# Substitutions in a minibinder against a plant Aurora kinase

Our target was an Aurora kinase from the flowering plants (Mesangiospermae).

Target sequence: MISRSEEGEGNSKRKWSLQDFEIGKPLGKGKFGRVYLAREVKSKYIVALKIIFKEQLEKYRIHHQLRREMEIQTSLRHPNILRLYGWFHDSERIFLILEYAYGGELYNELRKHGHFSEEQAATYIASLTTALAYCHEKHVIHRDIKPENLLLDHEGRLKIADFGWSVQSRSKRHTMCGTLDYLAPEMVENKAHDYAVDNWTLGILCYEFLYGAPPFESESQSDTFKRIMKVDLSFPSTPNVSMEARNLISRLLVKDSSKRLSLQKIMEHPWIIKNANPTGTCKK

Starting binder: MSFDEEFDELKDLYENGEISKEEFEKRFREILKKFGGTGNLSHKQLNKVLDLLDKYPDIQPFR

This is the structural model for those sequences.
């Protein structure tokens, strides 16, 4: 457990500094910064250290997104949501101290296998669903769930990361955000949207986990938008995917957001009941 | 020698193929320890380290 005490500006955490950490190998590029493996010197506890140059905040005008990520992720406590332990800064940089997900990006596992088994896919979808239900109870809509924002811990448990596009509101929002292939139709049209955008994205992810590619993938952005708006959904004959899985996907990828299957109903769906491992892990 | 002199010399040896990845990592850890760890580097010095790590992501700066 990383050591800390209650102090510091607005985060109730021990005041951290760069001297508390040894910086290691890069783990990847976050949306607005670089992420490195790091070790807290006294405890030897391993963390991920996200480093954002203040110059980049100014240049790309991302102060709001960074503050939102820090505020939202600090407030969330769920086994499938990546922890933000604390933060600090120096004259040039802001440092976020994050839970280290040893297993890396779920996207790497998906690429390695081509697609997941129904047991593994259902286990990931169930984990995502419980995490999103928790977020929605706290009035948080993620809006940018994609394989790159899904990490795996040392046991293969799914962790949701990167809350920079999340909103905390009971009211509808009018902001287009997120990655193209995962956008709900109402976001493509820049219409008001609510919690059901995450339900759509679960449908996209379920499809991608089972077939290896998102359902509306096209060679151009314009063609992708057209397929999303038409809900141009088809199910390839290979790999062989169960009728129950296809039913769940069809119940989520519905243009009318009010008719999308609820998170509670996802957890009760026959495909989830039959295939998901309740422990949240499957043998690799 | 200064941090910059030791770091630049080591980096050149590695980039020229004169030492292995393992030997680079060993000496790199020794330099970092000598100068008090990454946390005690100046902004410019830390940027040099981060640039190197980004360029050679297989390098392990601590055990």
């Amino acid at each position: 457990m990383i050591s800390r005490s209650e102090e510091g500006e607005g985060n109730s955490k021990r005041k951290w500094s760069l001297q508390d950490f040894e910086i290691g190998k890069p783990l990847g590029k976050g949306k607005f910064g670089r992420v490195y493996l790091a070790r807290e010197v006294k405890s030897k506890y391993i963390v991920a250290l996200k480093i954002i140059f203040k110059e980049q905040l100014e240049k790309y005008r991302i102060h709001h997104q960074l503050r939102r990520e820090m505020e939202i992720q600090t407030s969330l406590r769920h086994p499938n949501i990546l922890r933000l332990y604390g933060w600090f800064h120096d004259s040039e940089r802001i440092f976020l101290i994050l839970e280290y997900a040893y297993g890396g990006e779920l996207y790497n596992e998906l690429r390695k296998h081509g697609h997941f088994s129904e047991e593994q896919a259902a286990t990931y979808i169930a984990s995502l669903t419980t995490a999103l239900a928790y977020c929605h109870e706290k009035h948080v809509i993620h809006r940018d769930i994609k394989p790159e924002n899904l990490l795996l811990d040392h046991e293969g448990r799914l962790k949701i990361a990167d809350f920079g596009w999340s909103v905390q509101s009971r009211s509808k929002r009018h902001t287009m955000c997120g990655t193209l292939d995962y956008l709900a139709p109402e976001m493509v049209e820049n219409k008001a949207h609510d919690y059901a955008v995450d339900n759509w994205t679960l449908g996209i992810l379920c499809y991608e986990f089972l077939y290896g590619a998102p359902p509306f993938e096209s060679e151009s952005q314009s063609d992708t938008f057209k397929r999303i708006m038409k809900v141009d959904l088809s199910f390839p004959s290979t790999p062989n995917v169960s009728m129950e899985a296809r039913n769940l996907i069809s119940r989520l990828l519905v243009k009318d957001s009010s008719k999308r299957l609820s998170l509670q109903k996802i957890m009760e769906h026959p495909w989830i009941i039959k295939n998901a491992n309740p422990t949240g892990t499957c043998k690799k | 020698m200064s941090f910059d002199e030791e770091f630049d010399e080591l980096k050149d040896l590695y980039e020229n193929g004169e030492i292995s990845k393992e030997e680079f990592e060993k000496r790199f850890r020794e330099i970092l320890k000598k100068f008090g760890g990454t946390g005690n580097l100046s902004h410019k010095q830390l940027n040099k380290v981060l640039d190197l790590l980004d360029k050679y992501p297989d390098i392990q700066p601590f055990r």

Every structure and every effect on binding described here came from computational prediction, not from measurement.

## P61→T

We began near the binder's C terminus with P61→T, and predicted binding was stronger. The proline had rested against the target's G24. Threonine kept that contact and added a hydrogen bond to the backbone of the target's I23. The bond may have helped, but so may threonine's compact, branched shape, and this comparison could not separate them. The variant became the running best.

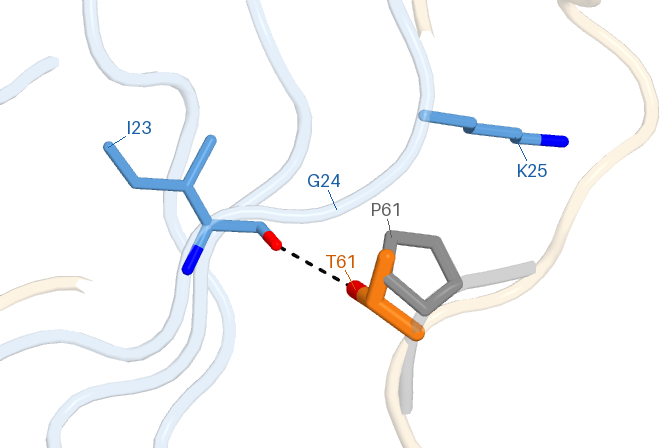
P61→T near the target's I23, G24 and K25, with the old side chain gray, the new one orange and target residues blue. In every panel, a dashed line is a polar contact in that particular model; only those that persist from model to model count as bonds in the text.

## L53→R and F62→Q

Next came L53→R in helix 3 together with F62→Q in the C-terminal loop, and the result was a large predicted loss. The leucine had only grazed the target, whereas arginine hydrogen-bonded to the backbone of the target's I23 and G24. The phenylalanine, though, had lain against the target's E22, I23, G24, L37, A38, R39 and I46, and glutamine touched only G24.

Giving up that broad aromatic contact was a plausible cause, but neither substitution was tested alone, and contacts shifted elsewhere too. We kept neither.

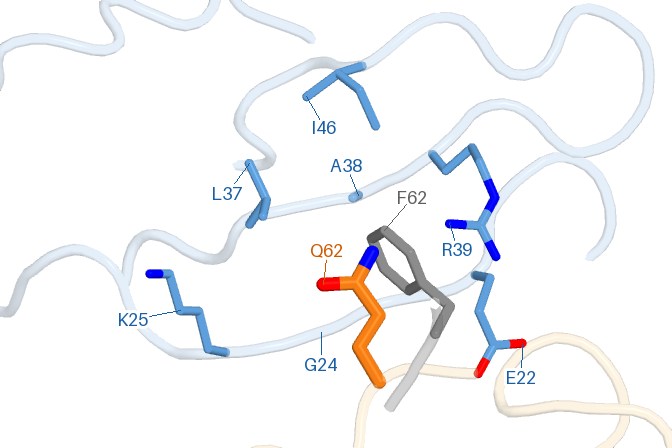
F62→Q with the target's E22, G24, K25, L37, A38, R39 and I46.

## N40→L and P57→L

With leucines at two loop positions, N40→L and P57→L, predicted binding was far weaker. The binder's N40 had hydrogen-bonded to the target's Q19, and its P57 had sat against the target's P26. The variant could not be placed on the target with confidence, so we had no new contacts to interpret and no way to divide the blame. The running best stood.

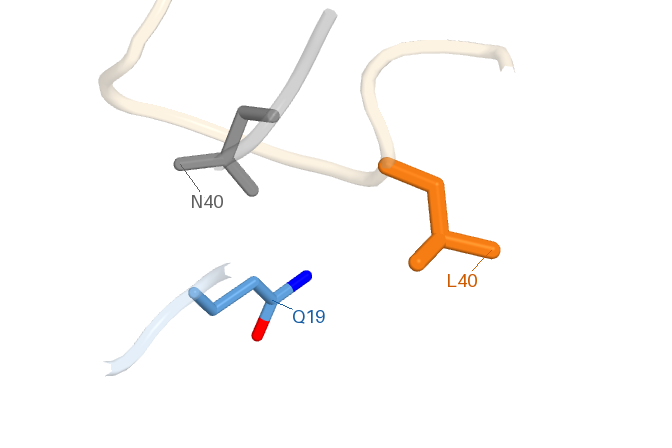
N40→L beside the target's Q19, with the variant superimposed on the earlier design's pose.

## T61→L

Back at position 61, T61→L was predicted to destabilize the complex. Leucine still touched the target's G24, but it had no hydroxyl to offer the backbone of I23. Either the missing bond or a poorer fit of the longer side chain could have been responsible. Threonine stayed.

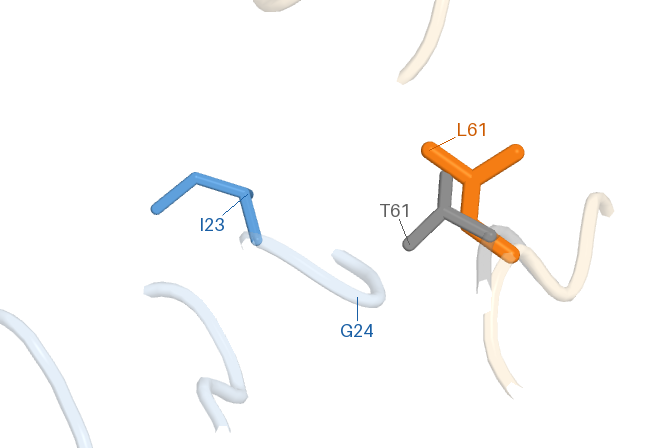
T61→L beside the target's I23 and G24.

## H43→P and R63→D

The pair H43→P and R63→D brought a predicted gain. In helix 3, the histidine had hydrogen-bonded to the target's D90 and S91 and leaned on D90 and E92. Proline only brushed that loop. At the binder's last position, aspartate kept the backbone hydrogen bond that arginine had made to the target's R39.

The contacts did not explain the gain, since they actually thinned out. Proline can favor the start of a helix, and a negative charge might suit the neighborhood of R39 better than a positive one. Both ideas remained conjecture, and the two substitutions went forward together.

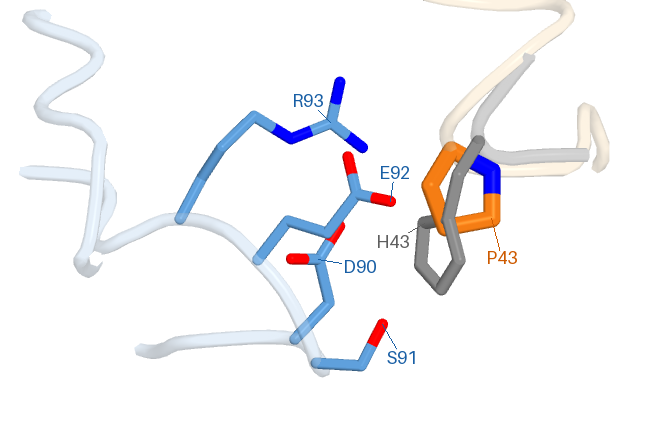
H43→P with the target's D90, S91, E92 and R93.

## G39→I

G39→I, in the loop before helix 3, was predicted to be severely damaging. The glycine had made only glancing contact with the target's L18, Q19 and F21. Isoleucine pressed against Q19, so this was no simple loss of contact. Glycine permits backbone angles and close approaches that other residues resist, and the loop may have depended on that freedom. We retained it.

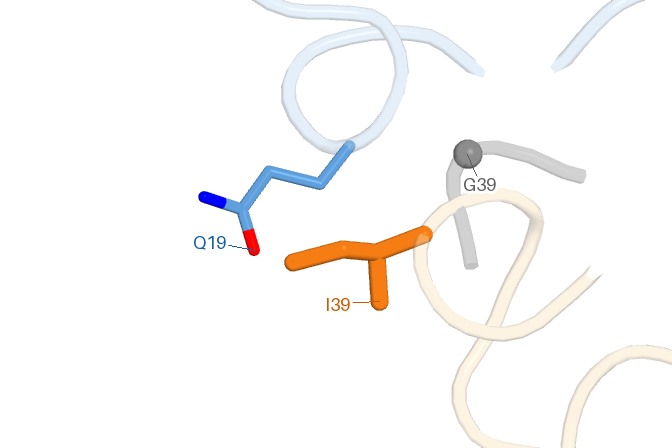
G39→I beside the target's Q19, with the previous binder superimposed on the new pose.

## N40→S

One residue along, N40→S left predicted binding essentially unchanged. Asparagine had touched and hydrogen-bonded to the target's Q19, while the shorter serine made no lasting contact with the target. That bond therefore looked dispensable, at least with a small polar replacement. With nothing gained, the running best kept N40.

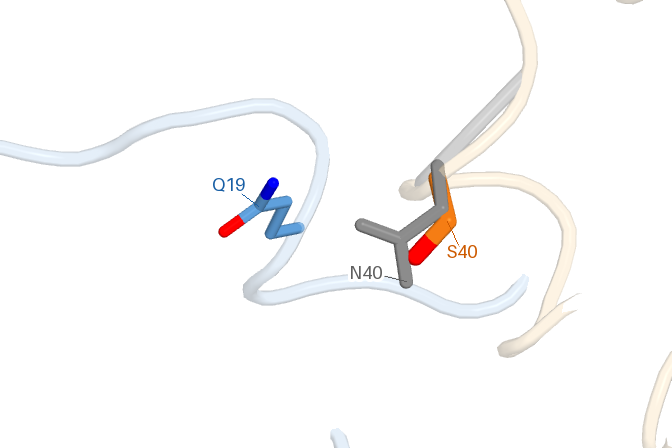
N40→S beside the target's Q19.

## D51→E

Lengthening an acid in helix 3, D51→E, was predicted to be tolerated, with no clear gain or loss. The aspartate had formed a salt bridge with the target's R34, and glutamate found no stable partner. Meanwhile the binder's N47 gained a hydrogen bond to the target's E92, its D54 settled against R34, and its F62 reached A38. Those adjustments may have compensated, or the bridge may have contributed little. D51 remained.

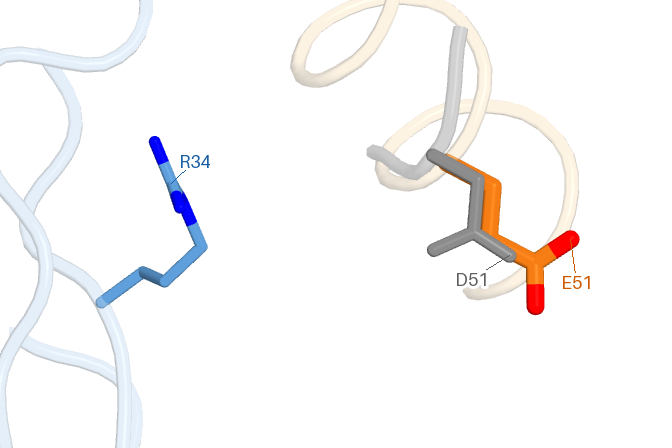
D51→E beside the target's R34.

## N47→I

For N47→I, a turn earlier in the same helix, predicted binding was sharply reduced. Asparagine had hydrogen-bonded to the target's R93. Isoleucine instead lay against the target's F53, trading a polar interaction for a hydrophobic one. I would infer that this site, next to a charged side chain, favored a hydrogen-bonding partner. The substitution was dropped.

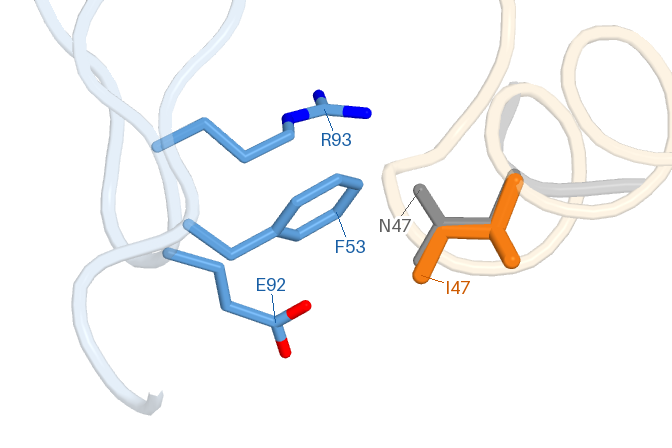
N47→I among the target's F53, E92 and R93.

## P57→Y

When we came to P57→Y, predicted binding was weaker. The binder's proline had nestled against the target's P26, but the larger tyrosine held no consistent contact. Small gains by the binder's D54, T61 and F62 did not make up the difference. Proline probably supplied both a snug contact and a restraint on the loop, and it stayed.

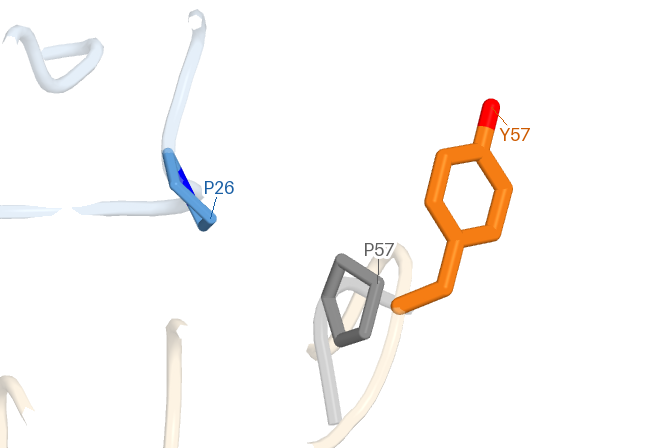
P57→Y beside the target's P26.

## L53→F and T61→P

Combining L53→F with the reversion T61→P was predicted to destabilize the complex greatly. Phenylalanine met the target's G24 and P26, which leucine had scarcely reached. Proline regained contact with the target's G24 but gave up the hydrogen bond to I23, and the binder's F62 lost touch with the target's I46.

We had already seen proline fare worse than threonine at 61, so the reversion probably contributed. The phenylalanine's own effect remained unknown, and neither substitution was carried forward.

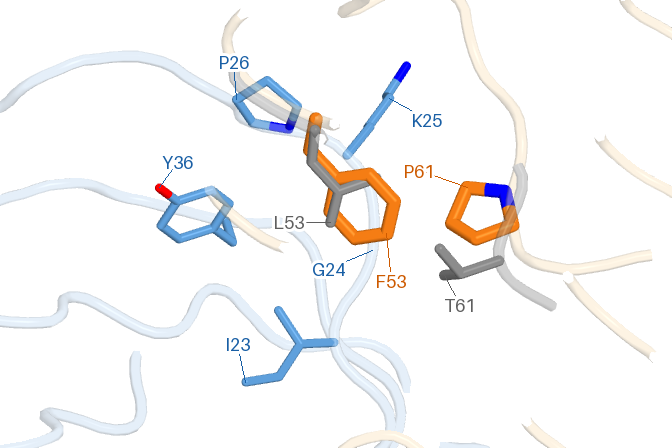
L53→F and T61→P with the target's I23, G24, K25, P26 and Y36.

## T38→V

T38→V, in the loop before helix 3, was predicted to be advantageous. Threonine had both touched the target's I23 and hydrogen-bonded to its backbone. Valine, nearly the same shape with a methyl in place of the hydroxyl, kept only the packing. Elsewhere, the binder's N47 gained a hydrogen bond to the target's E92, and its F62 gained contact with A38.

A fully nonpolar side chain may have suited the surface of I23 better, even at the price of a hydrogen bond. This variant became the running best.

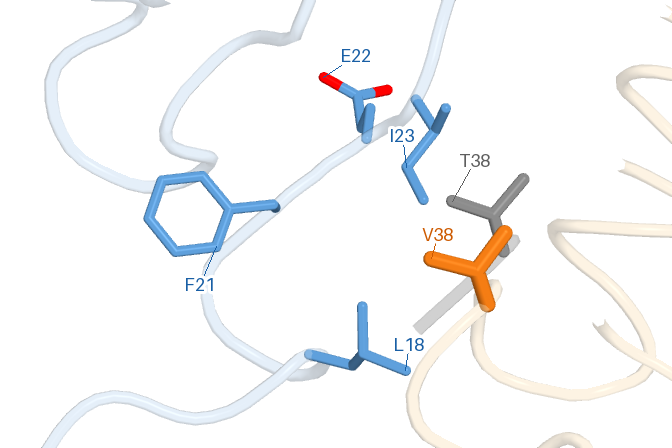
T38→V with the target's L18, F21, E22 and I23.

## G39→S

A smaller substitution at the glycine, G39→S, gave a predicted loss. In the running best, the glycine backbone had hydrogen-bonded to the target's Q19. Serine touched the target's L18 and Q19 instead, and the binder's neighboring N40 also lost its bond to Q19. Together with the isoleucine result, this suggested that even a small side chain disturbed the loop. Glycine stayed.

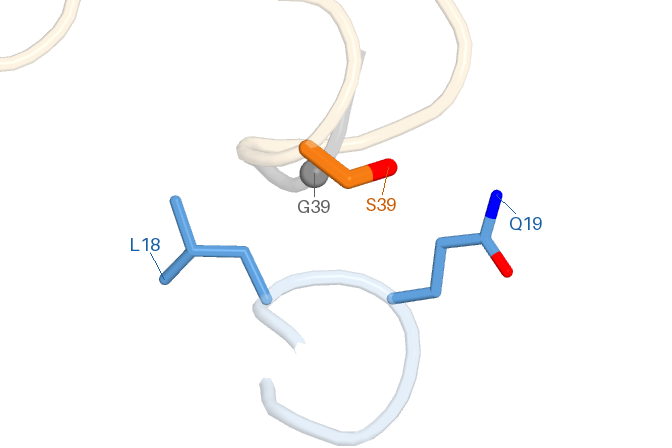
G39→S beside the target's L18 and Q19.

## T61→V

With T61→V, predicted binding was about the same. Valine gave up the hydrogen bond to the target's I23 backbone and rested on G24 instead, so the bond was apparently not essential. Threonine and valine are both small and branched at the beta carbon, and that shape may be what set them apart from proline and leucine. We kept threonine.

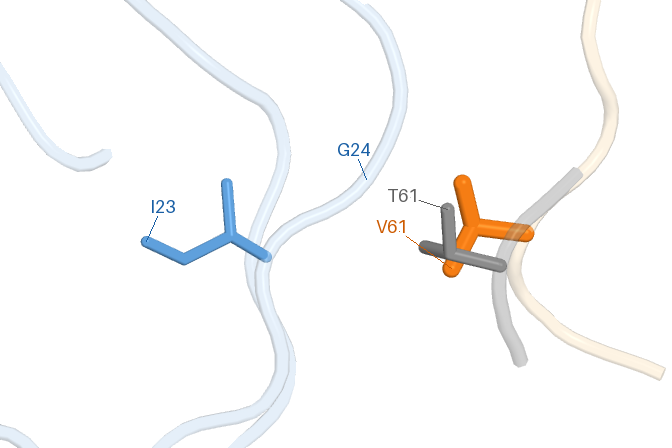
T61→V beside the target's I23 and G24.

## L50→Y

In the middle of helix 3, L50→Y made predicted binding much weaker. Both side chains contacted the target's I23, Y36 and I51, but with tyrosine the surrounding interface frayed. The binder's P43 lost its backbone hydrogen bond to the target's R93, its L46 came away from F95, and its N47 no longer bonded to E92. The bulkier ring probably nudged the helix out of position, and leucine was retained.

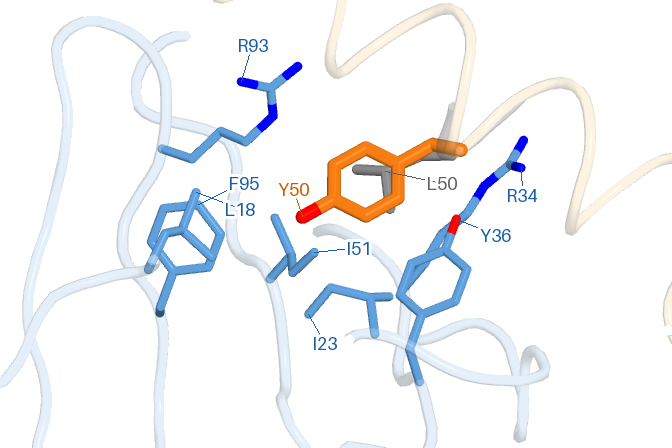
L50→Y among the target's L18, I23, R34, Y36, I51, R93 and F95.

## What this target wants from a binder

The best design overall was the T38→V variant, which also carried H43→P, P61→T and R63→D. Its predicted binding was far stronger than that of the starting binder, and its interface was modelled with confidence.

Final binder: MSFDEEFDELKDLYENGEISKEEFEKRFREILKKFGGVGNLSPKQLNKVLDLLDKYPDIQTFD

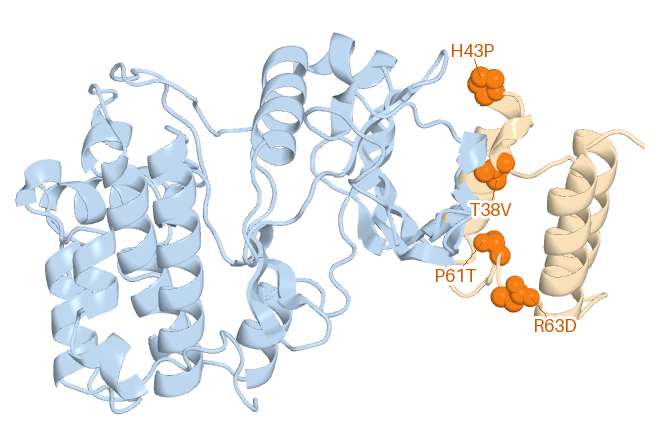
The whole final complex, with the target pale blue, the binder pale orange and the side chains that differ from the start as orange spheres.

The predictions favored a closely fitted hydrophobic center. On the binder, that meant valine at 38 against the target's I23, and leucine rather than tyrosine at 50 against I23, Y36 and I51. Phenylalanine at 62 spread across the target's strands and looked worth preserving, although it was never replaced alone. The binder's L46, on the target's R93 and F95, and its D54, bonded to R34 and Y36, also formed part of the interface but went untested.

Around that center, the predictions favored glycine at binder position 39, asparagine at 47 facing the target's E92 and R93, proline at 57 against P26, and a small beta-branched residue at 61 beside I23 and G24. Proline at 43 and aspartate at 63 were favored as a pair. Serine at 40 and glutamate at 51 were tolerated.

They argued against adding a side chain at 39, replacing the polar 47 with a hydrophobic one, or adding bulk at 50, 57 or 61. Here, fit appeared to matter more than simply adding contacts or hydrogen bonds.